# Designing a minibinder against 5-formyltetrahydrofolate cyclo-ligase

The target is 5-formyltetrahydrofolate cyclo-ligase from Fusobacterium; the sequence shown may be one domain of it.

Target: MEKRIIRNQIREKRELLSSFEVKETSEKIMKNLLESRYFQEAQIIMSYMSFKNEIDTHKINEAILKAGKKLLLPRTIGKNEMEAVEYGKGFQKGAMGIEEPIGDRYNGRIDLIVVPGIVFDEAGNRIGFGRGYYDRFLENYLDSVKVSIAYDFQLVEKIEAEKHDKKVDIIFLKNNMIEVKKY

Starting minibinder: MTFSEAAEKIREKHGDVATVRVEPSVDEDGKPIYYVRAYFDNDKKAFYKYFYVDAETGDITEIK

Predicted starting complex, target first:
Amino acid sequence: MEKRIIRNQIREKRELLSSFEVKETSEKIMKNLLESRYFQEAQIIMSYMSFKNEIDTHKINEAILKAGKKLLLPRTIGKNEMEAVEYGKGFQKGAMGIEEPIGDRYNGRIDLIVVPGIVFDEAGNRIGFGRGYYDRFLENYLDSVKVSIAYDFQLVEKIEAEKHDKKVDIIFLKNNMIEVKKY
Amino acid sequence: MTFSEAAEKIREKHGDVATVRVEPSVDEDGKPIYYVRAYFDNDKKAFYKYFYVDAETGDITEIK
């Protein structure tokens, strides 16, 4: 099945969620992530700003800051690249109408990366927005722990991975966790 | 005990595990446990094993 068709099917299911379902699921996933050793041991964490019926990352981002950890957020550069930017200097409107952080590019080590996606499988493969931003970004962060958060219906049996696709290490779902590989 | 702690218990005992899926459940007596599906992928052999992990003690029981 083509990636575009699967992506659309998953988006339709997500758009049918009530605000209560989004909030309840997001709270349970956040609890499971924040309790994990992956989060507790990380000091420099890259997250993202969730949108519409995505699992809500805003409270995760608040928890990162409250714990005294460094929060990084994505900013696009040029056509097909993105960079990490340290949170704290406000936002401006970026590509596709989504707010992006203002500040200097962060060039250091990242301990944990919360990786967005539309579709996942139990081997840690994912389908994103189709521009490959995270696949290219992650080439420089092979040692970082990669974590995704997802609704149960975003998990499919198998994704046909491409040569350049990057996997995630852990997937948190509402009531379970998949650890693809140790670390 | 957390999900990640249950996964760690399994990997400590079964160092050749590739993927673990952890979810809460109960045993025959209604006691809280974690149900774990462990995927093994070694040289071209791939198979699953299933375990309970006692949520309080961490004791591991393989499900036949």

Every effect described here, whether helpful, harmful or neutral, is a computed estimate, and so are the structures; nothing has been measured.

## Round 1: P24K

Pro24 sits on the binder's first strand, where it makes only slight contact with the target's Asn175. The change puts a long, positively charged lysine there. P24K underperforms the starting design in silico, so Pro24 stays. The modelled complex is too uncertain to show what Lys24 would touch, and the cause remains open.

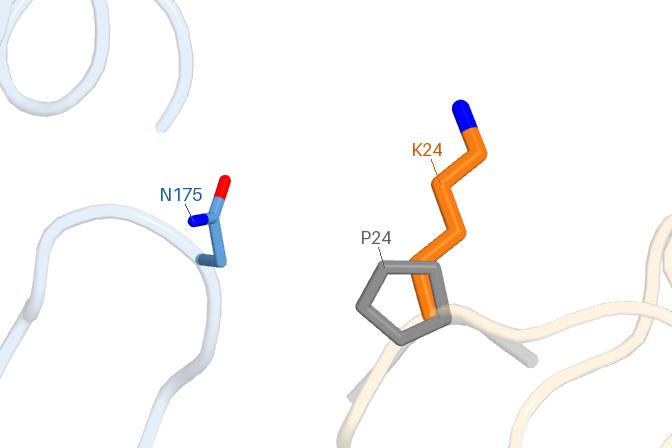
Close-up of P24K laid onto the earlier design's pose, with the old side chain in gray, the new one in orange and the target's Asn175 in blue. The close-ups each come from a single predicted structure, whose polar contacts are dashed; the text goes by what most predictions agree on, which may be fewer bonds.

## Round 2: S4T/E8D/D41K

Two of these changes are on the binder's first helix. Ser4 rests against the target's Tyr38, and its side chain hydrogen-bonds to the backbone of target Arg37; Glu8 forms a salt bridge with that same arginine. Asp41, on the second strand, has no steady target contact. Together the three changes are predicted to be helpful, and all are carried forward.

Thr4 keeps the hydrogen bond and now also reaches the target's Ser36 and Met177, probably because of its extra methyl group. Asp8 pairs with target Arg37 and Lys182, though it lies near the like-charged Glu179. Lys41 still touches nothing steadily. The round cannot say which change matters most.

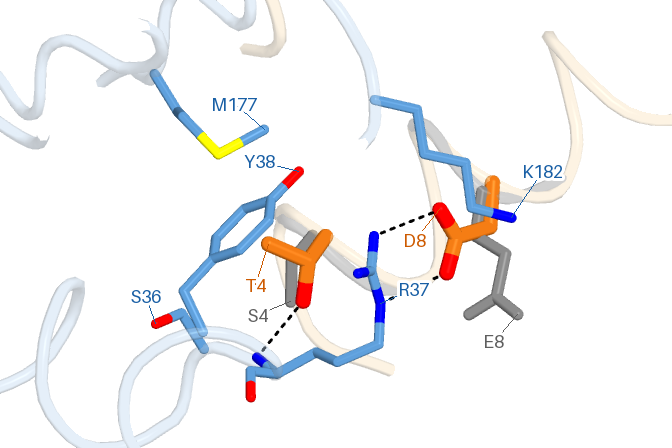
Close-up of S4T and E8D with the target's Ser36, Arg37, Tyr38, Met177 and Lys182.

## Round 3: A7S/R21E

Ala7, on the first helix, lightly touches the target's Met177 and Glu179. Arg21, on the first strand, does more: it forms a salt bridge with target Glu122, hydrogen-bonds to Asn176 and lies against Ile178. With both residues replaced, predicted binding is greatly reduced, and the current lead is kept.

No dependable pose exists for the pair. A likely factor is charge, since Glu21 would put a negative group where a positive one had been pairing with Glu122, but Ser7 may share the blame.

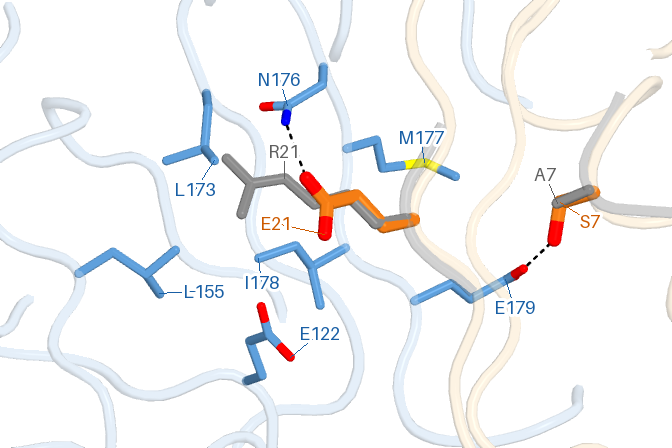
Close-up of R21E and A7S with the target's Glu122, Leu155, Leu173, Asn176, Met177, Ile178 and Glu179.

## Round 4: H14Y/T19I

His14, on the first helix, has no steady contact with the target. Thr19, at the start of the first strand, lies against target Val180. The double change outperforms the current lead in silico and becomes the new one.

Ile19 now sits against target Ala123, while Tyr14 still makes no steady contact. Elsewhere, the binder's Arg11 loses its contact with target Lys181. A greasier side chain beside Ala123 plausibly helps, although a contribution from Tyr14 can't be excluded.

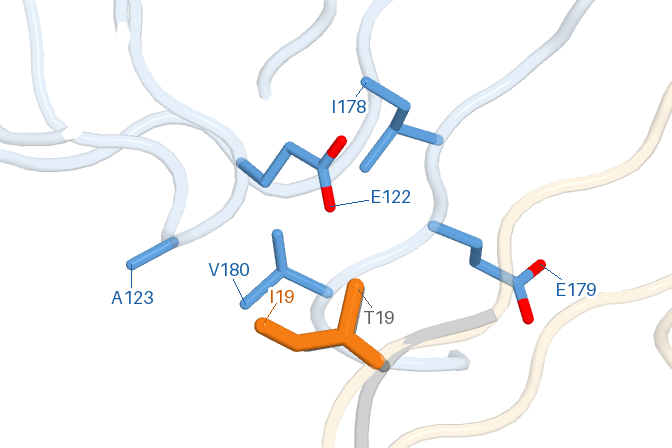
Close-up of T19I with the target's Glu122, Ala123, Ile178, Glu179 and Val180.

## Round 5: T2N

Thr2 lies in the loop before the first helix, just within reach of the target's Glu35. Replacing it with asparagine is predicted to be helpful, and Asn2 joins the current lead. Its side chain hydrogen-bonds to the backbone of Glu35, a contact threonine did not make. As the only change in the round, this new bond is the likeliest source of the gain.

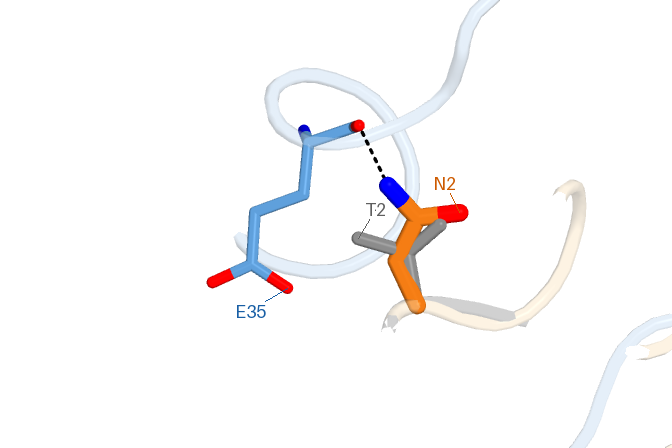
Close-up of T2N with the target's Glu35.

## Round 6: A7H/R11N

Ala7 again has only light contact with target Met177 and Glu179. Arg11, one helical turn further along, has a salt bridge with Glu179, a side-chain hydrogen bond to that residue's backbone, and contact with Lys182. This pair is expected to hurt badly, so both original residues stay.

The model gives no reliable contacts for the new residues. Asparagine is uncharged and cannot replace the salt bridge, which may explain part of the loss; the bulkier His7 may account for some too.

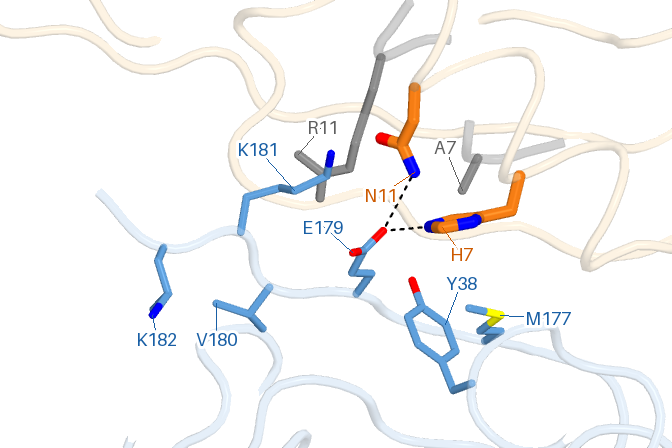
Close-up of R11N and A7H with the target's Tyr38, Met177, Glu179, Val180, Lys181 and Lys182.

## Round 7: P32A

Pro32 begins the binder's second strand and has no steady contact with the target. Exchanging it for alanine is predicted to be harmful, and the proline is retained. Ala32 touches nothing steadily either, so the interface contacts do not explain the result. An effect on the binder's own fold is possible, since proline is the more rigid residue.

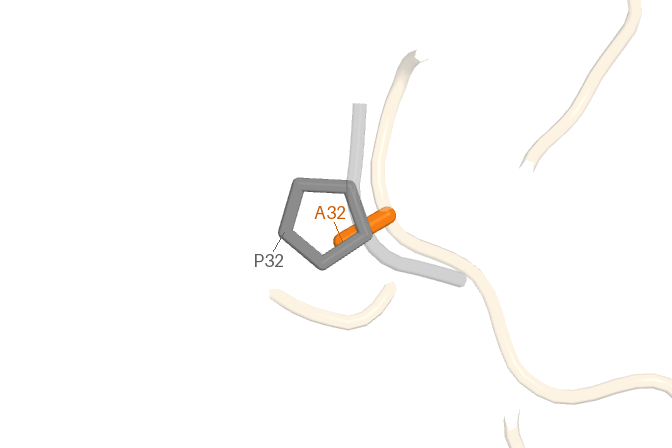
Close-up of P32A, with no target residue close enough to be drawn.

## Round 8: R11Q

Here Arg11 is changed alone, which puts its salt bridge with target Glu179, its hydrogen bond to the Glu179 backbone and its contact with Lys182 at stake. Predicted binding is greatly reduced, and Arg11 remains. Gln11 keeps no steady contact with the target. It is polar but uncharged, so losing the attraction to Glu179 is a reasonable explanation.

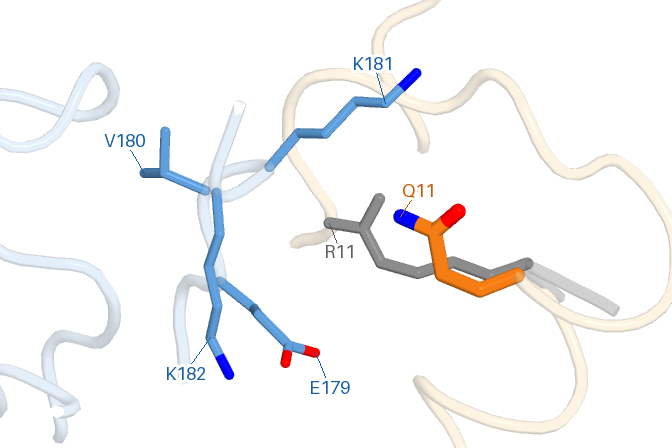
Close-up of R11Q with the target's Glu179, Val180, Lys181 and Lys182.

## Round 9: A7Q/E23D

Ala7 is the small helix residue near target Met177 and Glu179; Glu23, on the first strand, rests against Asn176. The combination underperforms the current lead by a wide margin in silico and is dropped. With no trustworthy pose, the damage cannot be assigned. Glutamine is much larger than alanine, so crowding at position 7 is one possibility; the shorter Asp23 is another suspect.

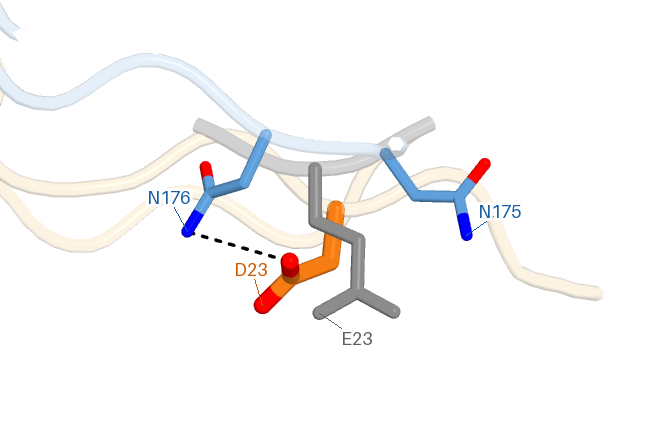
Close-up of E23D with the target's Asn175 and Asn176.

## Round 10: T4E

Thr4 touches target Ser36, Tyr38 and Met177, and its side chain hydrogen-bonds to the Arg37 backbone. Glutamate in its place is predicted to be strongly harmful, so Thr4 stays. Glu4 keeps the hydrogen bond and contacts Ser36, Arg37 and Tyr38, but not Met177; Ile19 also gains contact with Glu122. The likely cost is a charged group where a small side chain had met the greasy Met177.

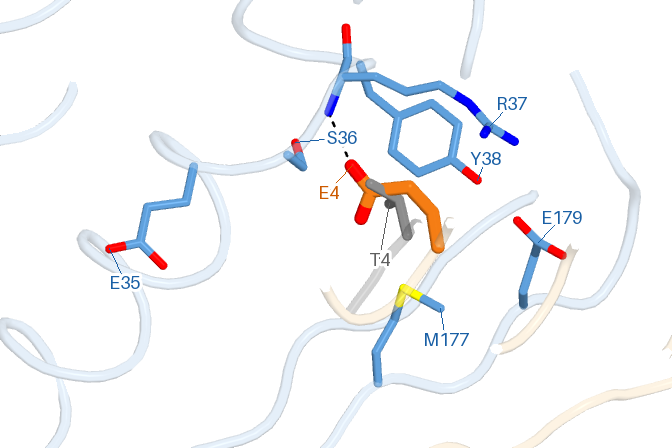
Close-up of T4E with the target's Glu35, Ser36, Arg37, Tyr38, Met177 and Glu179.

## Round 11: F3L/D8E/A18D

Phe3, at the start of the first helix, covers target Asn32, Asn176 and Met177. Asp8 pairs with Arg37 and Lys182, and Ala18, at the start of the first strand, lightly touches Glu179 and Val180. Changing all three is expected to hurt badly, and none is adopted.

The pose is not dependable. Asp18 would bring negative charge towards Glu179, a plausible problem, but leucine's loss of the aromatic ring could matter as well. Glu8 was also present in the starting design, so it is not unworkable in every context.

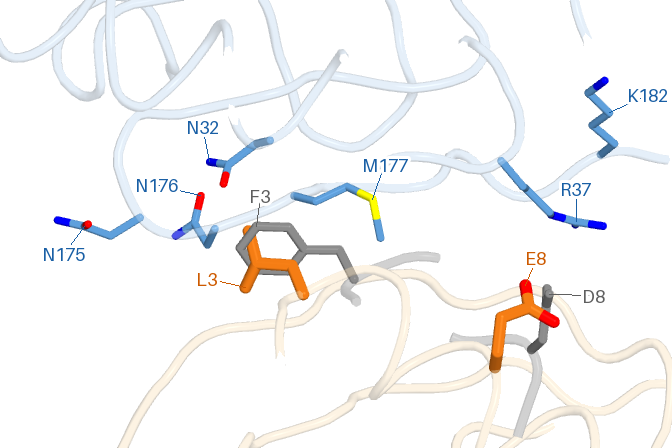
Close-up of F3L and D8E with the target's Asn32, Arg37, Asn175, Asn176, Met177 and Lys182.

## Round 12: V22A

Val22, in the middle of the first strand, hydrogen-bonds backbone to backbone with target Met177. Trimming it to alanine leaves predicted binding greatly reduced, and valine is kept. Ala22 still makes the same backbone bond, so that contact cannot account for the drop. The lost side-chain bulk is the obvious difference, though the contacts do not show how it acts.

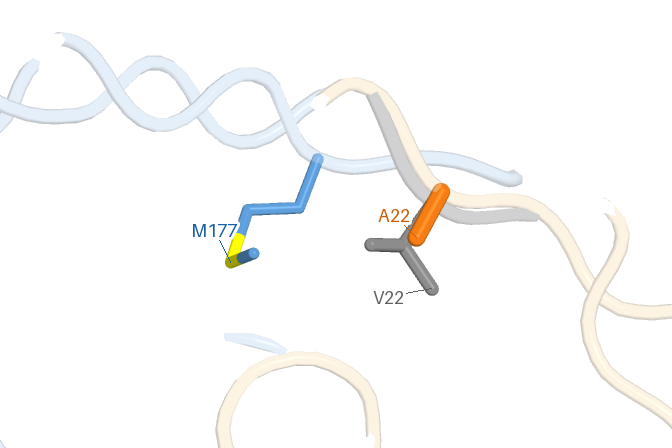
Close-up of V22A with the target's Met177.

## Round 13: I19R/V20M/R21M

Three neighbours on the first strand change together. Ile19 sits against target Ala123, Val20 bonds backbone to backbone with Glu179, and Arg21 holds Glu122, Asn176 and Ile178. The triple change is predicted to be harmful, so the current lead stands.

Arg19 reaches Glu122, Ala123 and Val180, and Met20 keeps its backbone bond. Met21 still touches Arg21's three partners, but without the salt bridge or hydrogen bond. Val22 gains contact with Met177, while Arg11 loses its bond to the Glu179 backbone. Losing the charge at position 21 is a likely contributor, not a proven one.

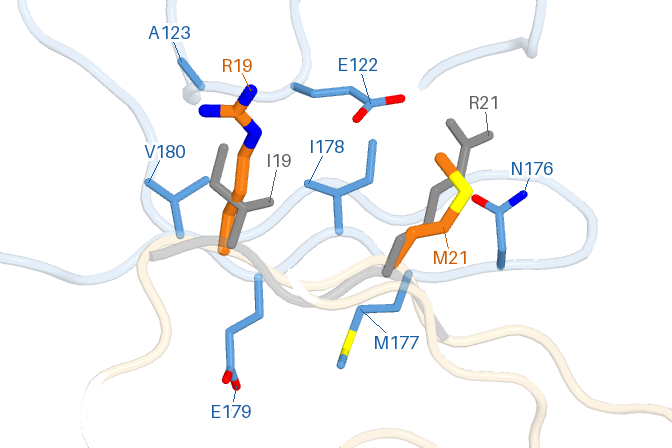
Close-up of R21M and I19R with the target's Glu122, Ala123, Asn176, Met177, Ile178, Glu179 and Val180.

## Round 14: A7D/V22N

Ala7 lies near target Met177 and Glu179, and Val22 shares its backbone bond with Met177. With aspartate and asparagine in their places, the design underperforms the current lead by a wide margin in silico, and both changes are discarded. There is no reliable pose to consult. Asp7 would bring negative charge close to Glu179, which may contribute, but Asn22 could be just as damaging.

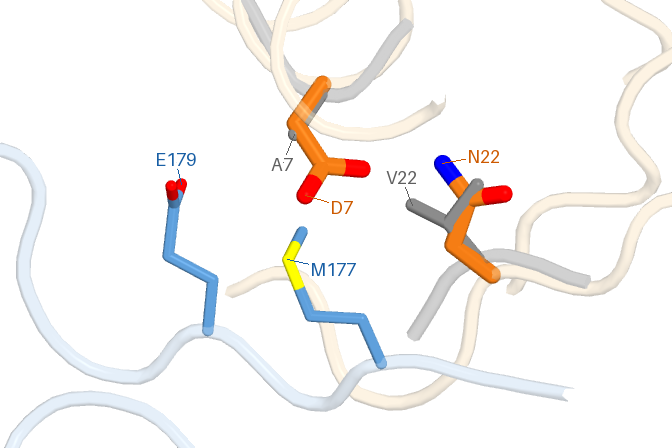
Close-up of V22N and A7D laid onto the earlier design's pose, with the target's Met177 and Glu179.

## Round 15: R11K/I19A

Arg11 grips target Glu179 and touches Lys182, while Ile19 lies against Ala123. Replacing the two together is predicted to be harmful, and neither change is kept. Lys11 preserves the salt bridge but not the hydrogen bond to the Glu179 backbone, and it sits near the like-charged target Arg37. Ala19 touches Val180 instead of Ala123. Weaker side-chain contacts probably explain the loss, in proportions the pair cannot reveal.

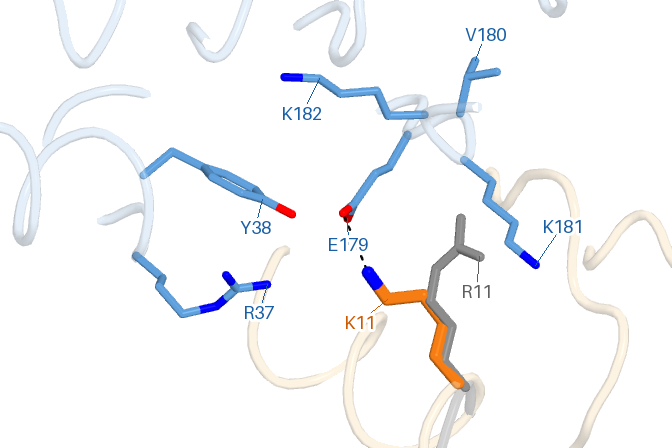
Close-up of R11K with the target's Arg37, Tyr38, Glu179, Val180, Lys181 and Lys182.

## Round 16: I19L/V20S/R21I

The same stretch of strand changes again: Ile19 beside target Ala123, Val20 with its backbone bond to Glu179, and Arg21 with its salt bridge to Glu122. Predicted binding is greatly reduced, and the current lead is unchanged. No contacts can be read with confidence. Ile21 cannot form a salt bridge, which probably costs something; the effects of Leu19 and Ser20 remain unseparated.

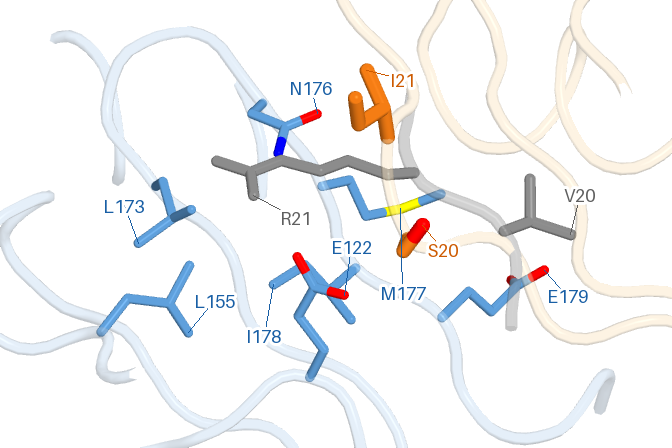
Close-up of R21I and V20S with the target's Glu122, Leu155, Leu173, Asn176, Met177, Ile178 and Glu179.

## Round 17: P24K

Pro24 is changed to lysine once more, now in a lead that carries Asn2, Thr4, Asp8, Tyr14, Ile19 and Lys41. The proline still has only slight contact with target Asn175. This time the change outperforms the current lead by a wide margin in silico, and Lys24 is adopted.

Lys24 hydrogen-bonds backbone to backbone with Asn175, a likely benefit because proline lacks a backbone N–H. The binder's Asp16 also gains contact with target Lys181. Against that, Lys24 lies near the like-charged target Lys31, and Arg11 loses its bond to the Glu179 backbone. Why the same change failed on the starting design is not clear from the contacts.

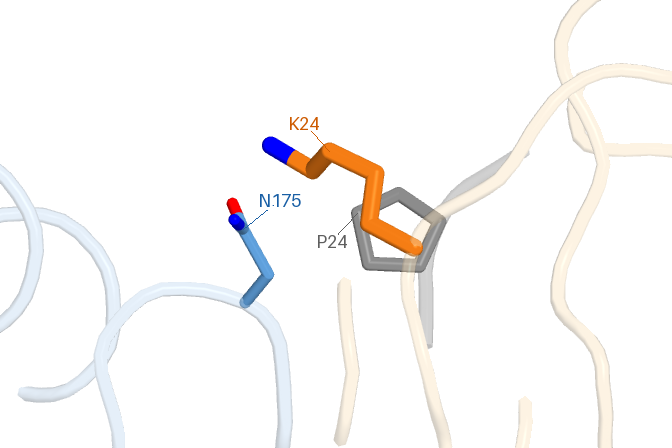
Close-up of P24K with the target's Asn175.

The round 17 design is the overall best, and it is predicted to bind far better than the starting design.

Final design: MNFTEAADKIREKYGDVAIVRVEKSVDEDGKPIYYVRAYFKNDKKAFYKYFYVDAETGDITEIK

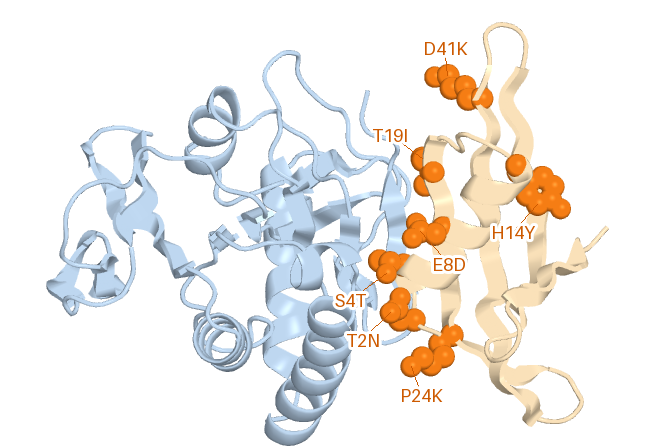
The whole final complex, with the target in pale blue, the binder in pale orange and the side chains that differ from the start as orange spheres.

## What this target wants from a binder

The predictions favor a binder that lays a strand along target residues 175 to 181 and sets a helix against residues 32 to 38. In the final model, binder positions 18, 20, 22 and 24 make backbone bonds to the target strand. Keeping those bonds is not enough, as V22A shows: valine is favored at 22. At 24, lysine is favored over proline in the final context, but not in the starting one.

Charge matters between the strands and the helix. Position 11 wants arginine to meet Glu179; glutamine alone is strongly disfavored, and lysine fared worse in a pair. Position 21 also favors arginine, facing Glu122, since glutamate, methionine and isoleucine all appeared in losing combinations. An acid at 8 suits target Arg37, with the choice between aspartate and glutamate unresolved.

Near the helix, the predictions favor asparagine at 2, the aromatic Phe3 (its replacement was tested only in a group), and small, uncharged threonine at 4. Isoleucine at 19 suits the patch around Ala123, though every test there came with other changes. Alanine at 7 is the cautious choice: four replacements lost badly, but always with a partner.

What to avoid is negative charge facing Glu122 or Glu179, uncharged substitutes for Arg11, and glutamate at position 4. Residues away from the interface deserve care too, as P32A shows.